Shaping a nanobody against a SnoaL-like domain-containing protein

A binder at this site on a SnoaL-like domain-containing protein faced a mixed chemical problem. Aromatic and aliphatic side chains, which favor burial, lay close to acidic groups, which are costly to take out of water unless they find new hydrogen-bond partners. The binder was a nanobody, and a script made replacements in it, always starting from the best sequence so far, called here the working design. All structures and binding outcomes were computational predictions, and none was measured.

Target sequence: MTLNTPKTWDELPPTITTYLTAHEAKDAATAITVFAPDAVVTDEGHTYRGHDSISDWLCNAASEFSFTTEFVGATTPEAGGVDVVQHLEGDFPGGTADLHFRFTLDGALITRLVIEP

Starting nanobody: QVQLVESGGGLVQPGGSLRLSCAASGFLLLYADMYWVRQAPGKGPEWLSHMSALSDTTKYTDSVKGRFTISRDNAKNTLYLQMNSLKPDDTAVYYCVALSLSFPLRLYWGQGTQVTVSS

The two are predicted to dock like this:
Amino acid sequence: MTLNTPKTWDELPPTITTYLTAHEAKDAATAITVFAPDAVVTDEGHTYRGHDSISDWLCNAASEFSFTTEFVGATTPEAGGVDVVQHLEGDFPGGTADLHFRFTLDGALITRLVIEP
Amino acid sequence: QVQLVESGGGLVQPGGSLRLSCAASGFLLLYADMYWVRQAPGKGPEWLSHMSALSDTTKYTDSVKGRFTISRDNAKNTLYLQMNSLKPDDTAVYYCVALSLSFPLRLYWGQGTQVTVSS
Repeated sequence: MTLNTPKTWDELPPTITTYLTAHEAKDAATAITVFAPDAVVTDEGHTYRGHDSISDWLCNAASEFSFTTEFVGATTPEAGGVDVVQHLEGDFPGGTADLHFRFTLDGALITRLVIEP
Repeated sequence: QVQLVESGGGLVQPGGSLRLSCAASGFLLLYADMYWVRQAPGKGPEWLSHMSALSDTTKYTDSVKGRFTISRDNAKNTLYLQMNSLKPDDTAVYYCVALSLSFPLRLYWGQGTQVTVSS
């Protein structure tokens, strides 16, 4: 498998699909289980370190908008990890957005997640 | 916690200029879609200008196009609105608004700054 090769949903590690599914369902209890205890999440430049901070971040999920999230694709960057792109469409200003979810795994656990446009 | 704090409003004569500032904390402006919105007494909000996340792409409503300029200083995490050729109809409270594009997808509003254009 070559670097930067596009991946389908079914080719993603189960850790990542568990996170993405739980996140969309606002299921923080399931979502936290796939993070390493010392994991770090960076979301739009704000950093959450460790399970307590990440759990609080996961529980702060309320949005004033109705929108859908659709898996677009994923790649494996040269630096390692998995870069997942999701497409958002809804009643927020602009109506559409693409987000990158950049995962670093150690075995079955996420050690780092970066979310950015 | 996300905060947006506007400043630079005030009283100005017709034809004058003002520069509004919006200092952001709790996130990086570069990663959000940013807007200037104004609300005049008795009227609904008017979405004036937009700067897209991660780019310098800008859009303006017709009423301010050519007179107002949105800009972003990433080093200061500050959004600006340069307002030239001000008219009495520009009198309003001006708000800096951020659309967070990640989790959660949400609008954040500043407290607003008053701009008054009169003789």

Residues are numbered sequentially along each chain, not by an antibody scheme, and every replacement is in the nanobody. In the starting model, its third binding loop, CDR3, ran across the target's acidic D43 and E44, helix residues H23 and W57, and a nonpolar patch including F65, F67 and F92. CDR1 and CDR2 reached the target's P93 and P117.

The first design made the replacement P104M in CDR3, where proline rested against the target's A61. Predicted affinity increased, and this became the working design. Methionine kept that contact and added a backbone hydrogen bond to the target's S63, while the loop's bonds to the acidic pair rearranged. Proline restricts the backbone and has no amide hydrogen to donate, so removing it may have let the loop settle more favorably.

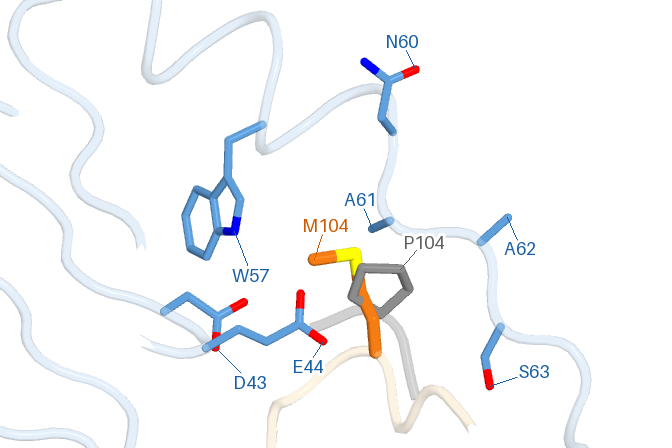
P104M near target E44, A61 and S63, with the old side chain gray, the new one orange and target residues blue. Throughout, dashed lines are the polar contacts of just the one model drawn; a bond that most other predictions lack is treated as absent in the text.

Next came L105S. This CDR3 leucine lay against the target's F67, L88 and F92, and its backbone bonded to S63. The design ranked lower and was set aside. The pose shifted, and serine formed new backbone bonds with the target's A62 and E64 but lost L88 and F92. The added polar contacts apparently could not repay the loss of buried hydrocarbon.

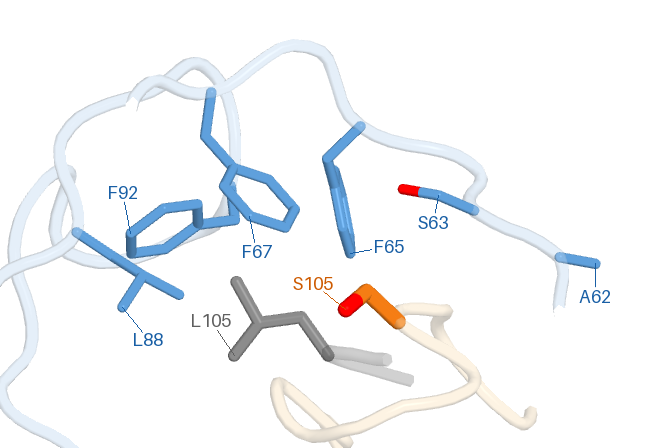
L105S with target A62, S63, F67, L88 and F92.

L99S changed another CDR3 leucine, which touched the target's F92 and P93. Predicted affinity fell sharply, and leucine stayed. The variant could not be placed reliably on the target, so its contacts were unknown. A small, polar serine would plausibly leave those nonpolar rings poorly covered.

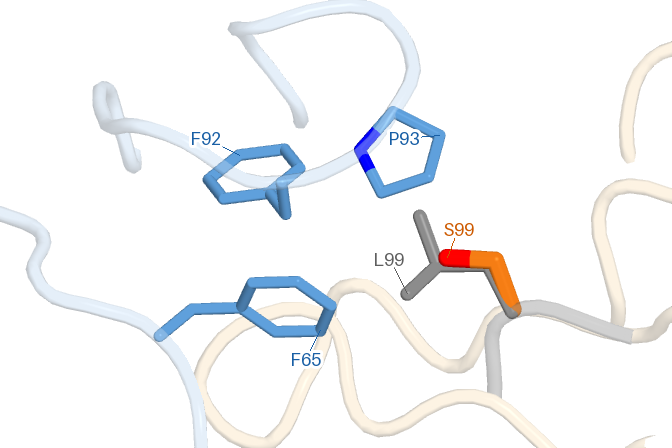
L99S laid onto the earlier design's pose, beside target F65, F92 and P93.

The pair L54G/S100K replaced a CDR2 leucine touching the target's P117 and a CDR3 serine hydrogen-bonded to the target's E44. This design ranked far lower, yielded no dependable pose and was dropped. Glycine may have removed useful packing, or lysine may have been too long for the space despite its complementary charge. The two effects could not be separated.

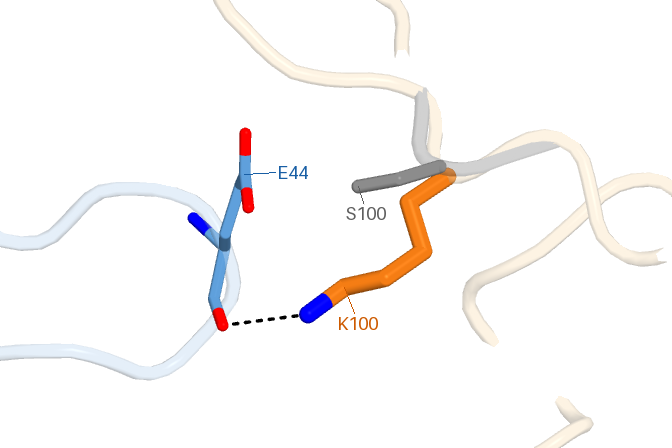
S100K beside target E44.

In Y31L/S102G, the outgoing CDR1 tyrosine touched the target's P117, and the outgoing CDR3 serine lay against the target's E44. Predicted affinity rose, and both replacements entered the working design. Leucine still met P117, while glycine only grazed the target around D43 and E44. The backbones of the nanobody's M104 and L105 now bonded to E44, although L105 gave up its bond to S63. Glycine's small size and flexibility may have helped the loop close around the glutamate, but this design alone could not assign the credit.

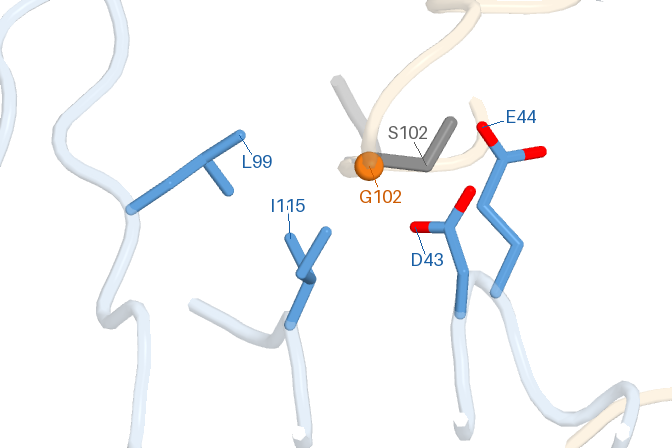
S102G among target D43, E44, L99 and I115.

Y35R/L107I altered a CDR1 tyrosine on the target's P93 and a CDR3 leucine touching both F65 and P93. Predicted affinity decreased greatly, and neither was kept. No trustworthy complex emerged. Arginine brought charge to a nonpolar contact and isoleucine moved a branch closer to the backbone, so either could have disturbed the fit around P93.

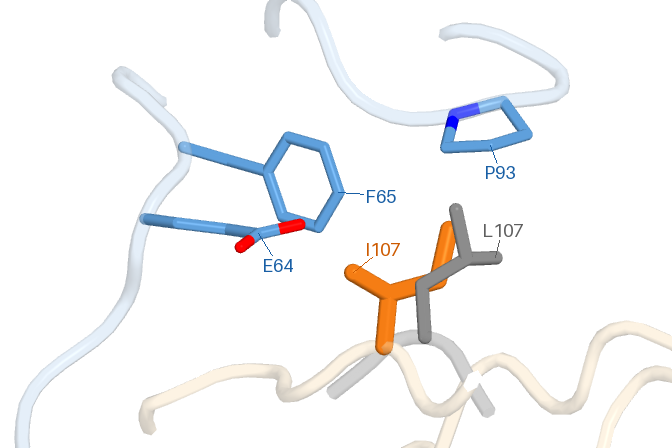
L107I near target E64, F65 and P93.

F103V followed in CDR3, where phenylalanine touched the target's H23 and made a backbone bond to D43. The design ranked far higher and became the working design. Though smaller, valine reached more of the target, contacting H23, W57, F101 and I115. Its backbone bonded to both D43 and E44, and the backbones of the nanobody's G102 and R106 also engaged E44. The likely explanation was that a compact side chain fitted a recess that the ring could not, drawing the loop into place around the glutamate.

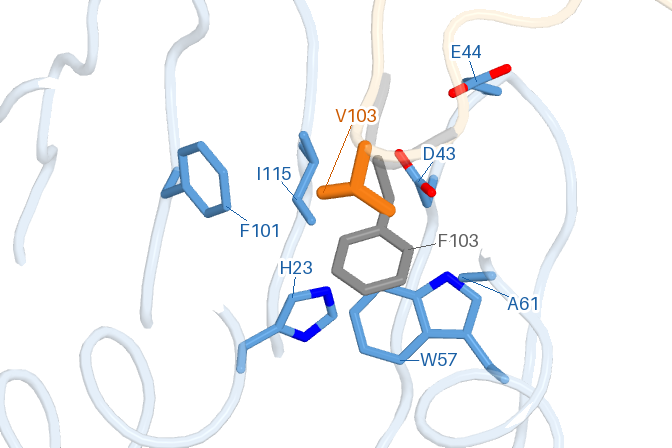
F103V with target H23, D43, E44, W57, F101 and I115.

S55T/R106N combined a CDR2 serine that had no consistent target partner with the CDR3 arginine whose backbone bonded to the target's E44. Predicted affinity was essentially unchanged, so the working design stood. Threonine likewise found no lasting partner, while asparagine kept the backbone bond and added a side-chain bond to E44. An extra hydrogen bond need not bring a gain, perhaps because it only replaces one made with water.

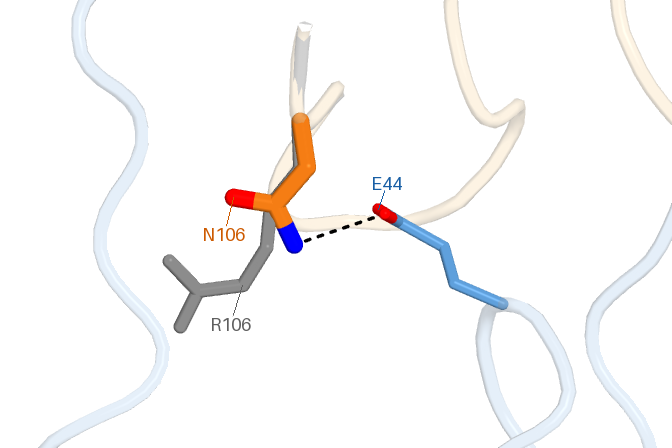
R106N beside target E44.

L101F put an aromatic ring in place of a CDR3 leucine touching the target's P117. Predicted affinity dropped steeply, and the replacement was discarded. Phenylalanine touched the target's A97 as well as P117, but the nanobody lost the G102 bond to E44, the A53 contact with P117 and a bond from Y35 to the backbone of P93. The bulkier ring seemed to win its contact by displacing others.

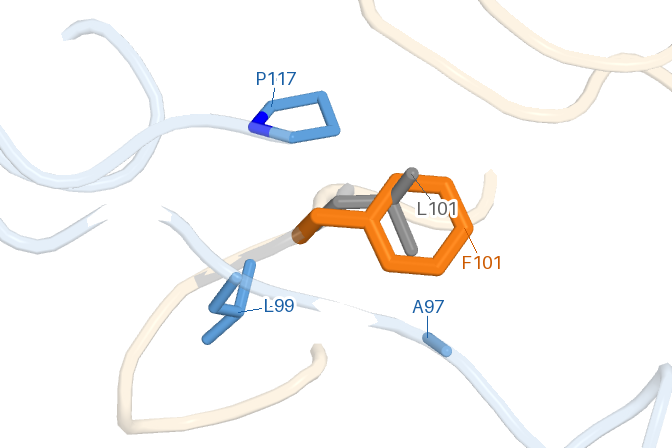
L101F near target A97, L99 and P117.

Y35V/G102E replaced the tyrosine that covered and hydrogen-bonded to the target's P93, along with the glycine whose backbone bonded to the target's E44. It ranked far lower and was not carried forward. With no reliable pose, the cause remained uncertain. Valine lacked tyrosine's reach and hydroxyl, while glutamate would have added bulk and negative charge beside the target's acidic pair.

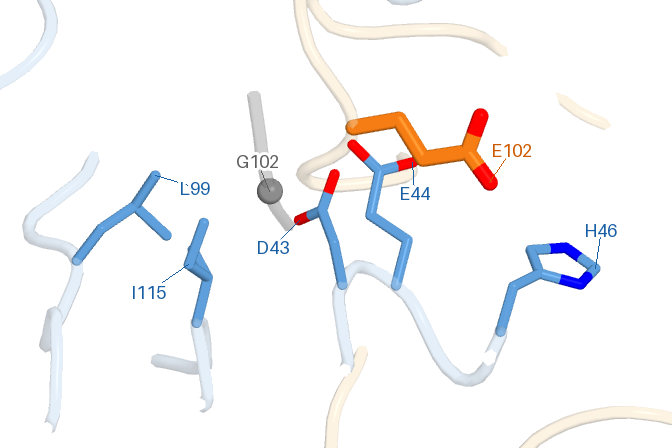
G102E laid onto the earlier design's pose, near target D43, E44 and H46.

S52K changed a CDR2 serine with no persistent contact to the target. The ranking held about level, and serine was retained. Lysine merely brushed the target's T96, suggesting that this peripheral position had room for a long side chain but little to offer it.

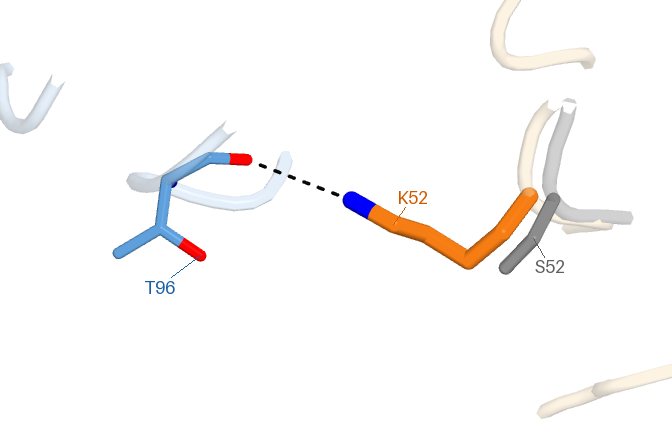
S52K near target T96.

L105F returned to the leucine set against the target's F67, L88 and F92, whose backbone now bonded to E44. Predicted affinity decreased, so leucine remained. Phenylalanine preserved those interactions and also reached the target's F65 and A97, but the nanobody lost the L31 contact with P117 and the S100 bond to E44. The patch apparently accepted a ring only at a cost to the fit elsewhere.

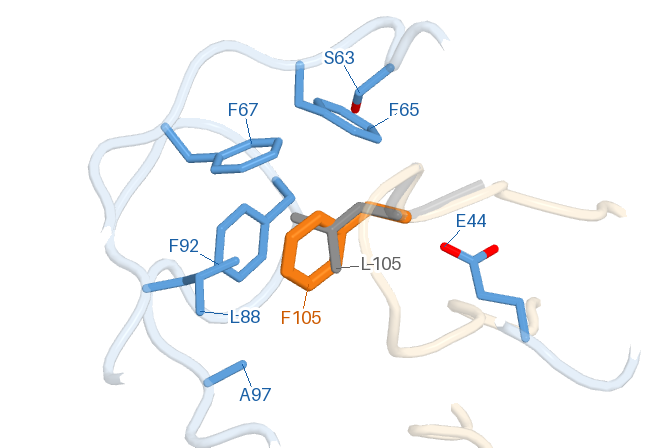
L105F with target E44, F65, F67, L88, F92 and A97.

M104T replaced the methionine that touched the target's E44 and A61 and made backbone bonds to E44 and S63. This design ranked lower and was left behind. Threonine kept both backbone bonds and added its own side-chain bond to E44, yet the nanobody's G102 and R106 lost theirs. Branching next to the backbone may have altered the loop shape that flexible methionine allowed.

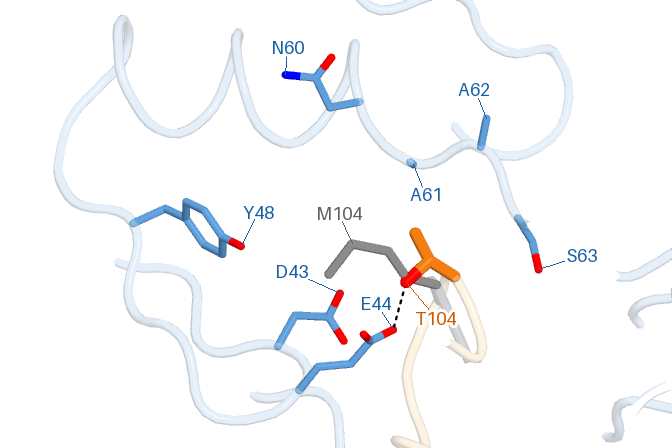
M104T near target E44, A61 and S63.

V103Y exchanged the valine nestled among the target's H23, W57, F101 and I115 for tyrosine. Predicted affinity fell by a large margin, and valine was kept. Tyrosine touched the target's H23, W57 and A61 but missed F101 and I115, and the backbone bonds to E44 from nanobody positions 102, 103 and 106 disappeared. Together with the earlier phenylalanine, this suggested that aromatic rings were too large to seat here.

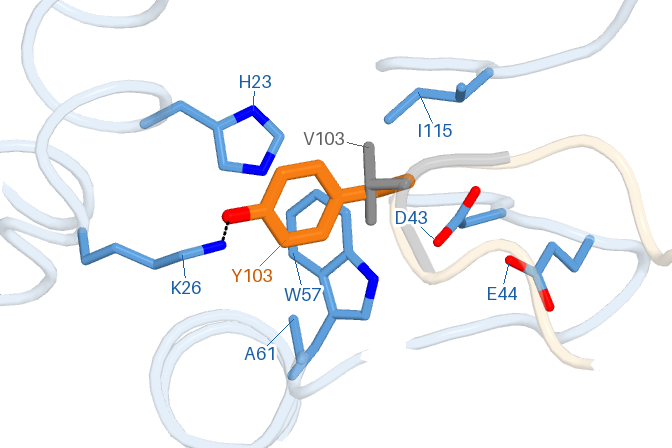
V103Y with target H23, E44, W57, A61 and I115.

L31Y restored the original CDR1 tyrosine where leucine touched the target's P117. The design ranked lower, and leucine stayed. Tyrosine also touched P117, but the nanobody's R106 lost its bond to E44, a distant effect that the local contacts did not explain. The reversal did isolate a predicted benefit of L31 in this background, whereas the benefit of G102 was never tested alone.

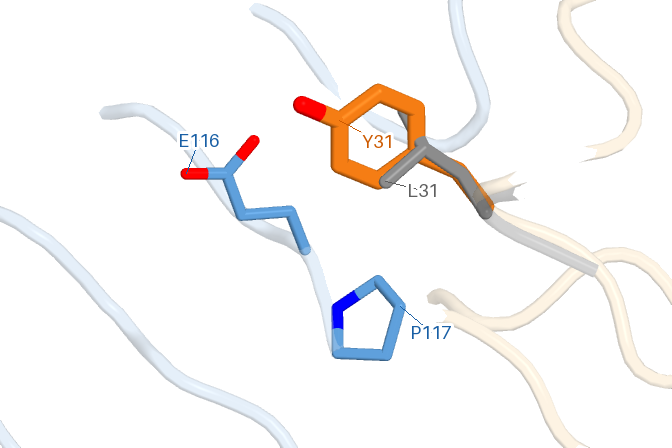
L31Y beside target E116 and P117.

M104P put the original proline back in place of the methionine whose backbone bonded to the target's E44 and S63. Predicted affinity decreased sharply, and the reversal was not adopted. Proline lay against the target's A61, A62 and S63 but made neither bond. Despite some new contacts elsewhere, the nanobody also lost the G102 bond to E44 and the Y35 bond to P93. The penalty exceeded the original gain from methionine, probably because the loop had since come to rely on its backbone hold on E44.

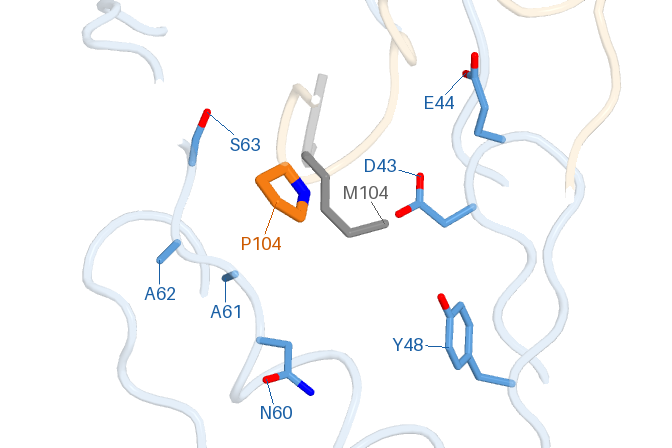
M104P near target E44, A61, A62 and S63.

L105I swapped the leucine on the target's F67, L88 and F92 for its isomer. It ranked far lower and was dropped. Isoleucine retained those contacts and added the target's F65, but nanobody positions 102, 103 and 105 all lost their backbone bonds to E44. Since size and hydrophobicity were nearly identical, the position of the branch was the likely cause.

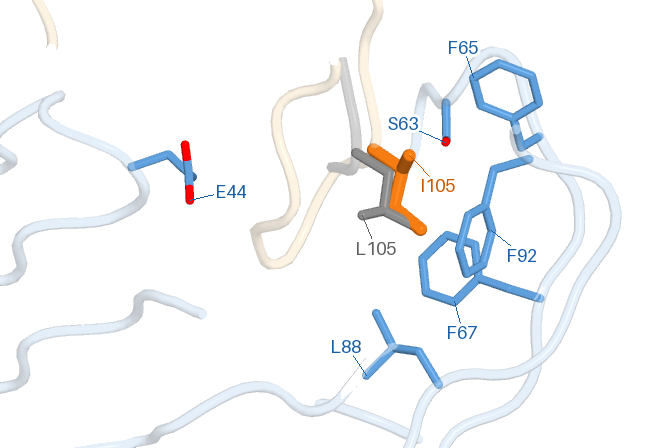
L105I with target E44, F65, F67, L88 and F92.

A53V enlarged a CDR2 alanine that touched the target's P117. Predicted affinity fell, and alanine was retained. Valine still met P117, but the nanobody's L31 no longer did, and the G102 bond to E44 was lost. The added bulk may have crowded the residues sharing this proline.

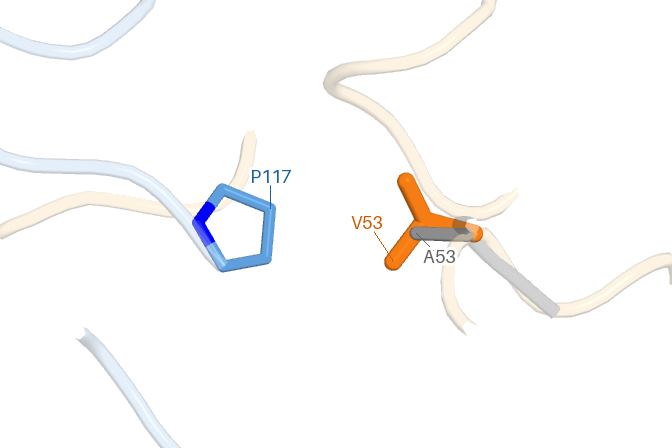
A53V beside target P117.

L54H/L105V replaced the CDR2 leucine on the target's P117 and the CDR3 leucine on F67, L88 and F92. The design ranked far lower, leaving the working design unchanged. Histidine made only glancing contact with P117, which the nanobody's L31 and A53 also left. Valine touched the target's F65, F67 and F92 but missed L88, and its backbone bonded to S63 instead of E44. This echoed isoleucine, though the loss could not be pinned on either replacement.

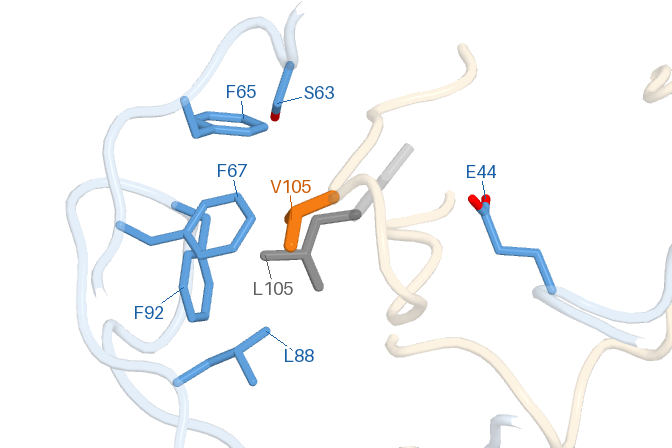
L105V with target E44, S63, F65, F67, L88 and F92.

The best design overall was therefore Y31L/S102G/F103V/P104M, which ranked far above the starting nanobody and had a confidently predicted interface.

Final nanobody: QVQLVESGGGLVQPGGSLRLSCAASGFLLLLADMYWVRQAPGKGPEWLSHMSALSDTTKYTDSVKGRFTISRDNAKNTLYLQMNSLKPDDTAVYYCVALSLGVMLRLYWGQGTQVTVSS

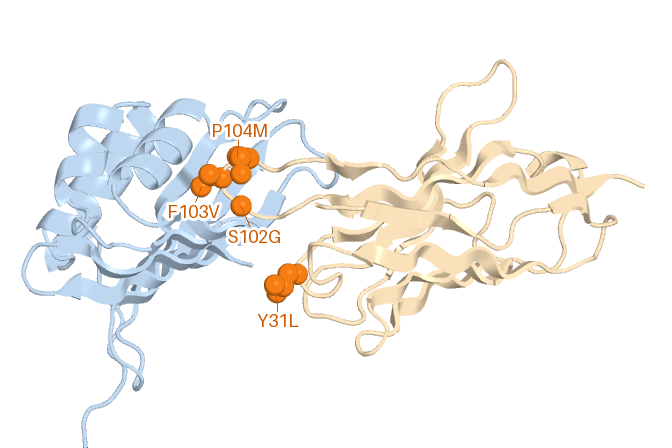
The whole final complex, with the target pale blue, the nanobody pale orange and the side chains that differ from the start as orange spheres.

Above all, the predictions favored a CDR3 that wrapped the target's E44 in hydrogen bonds, from the side chain of S100 and the backbone of positions 102 to 106. The preferred loop had glycine at 102, compact valine at 103 against the target's H23, W57, F101 and I115, flexible methionine at 104, and leucine at 105 against the target's F67, L88 and F92. Around it, the nanobody's Y35, W47, L99 and L107 covered the target's P93, while L31, A53, L54 and L101 gathered around P117. Positions 52, 55 and 106 tolerated the side chains tried, without gain.

The predictions disfavored aromatic rings at nanobody positions 31, 101, 103 and 105, serine in place of leucine at 99 or 105, extra bulk at 53, proline at 104, and branching next to the backbone at 104 or 105. Charged residues at 35, 100 and 102 also fared poorly, though only as parts of pairs. In these models, a new contact was rarely worth having if it loosened the loop's backbone hold on the target's E44.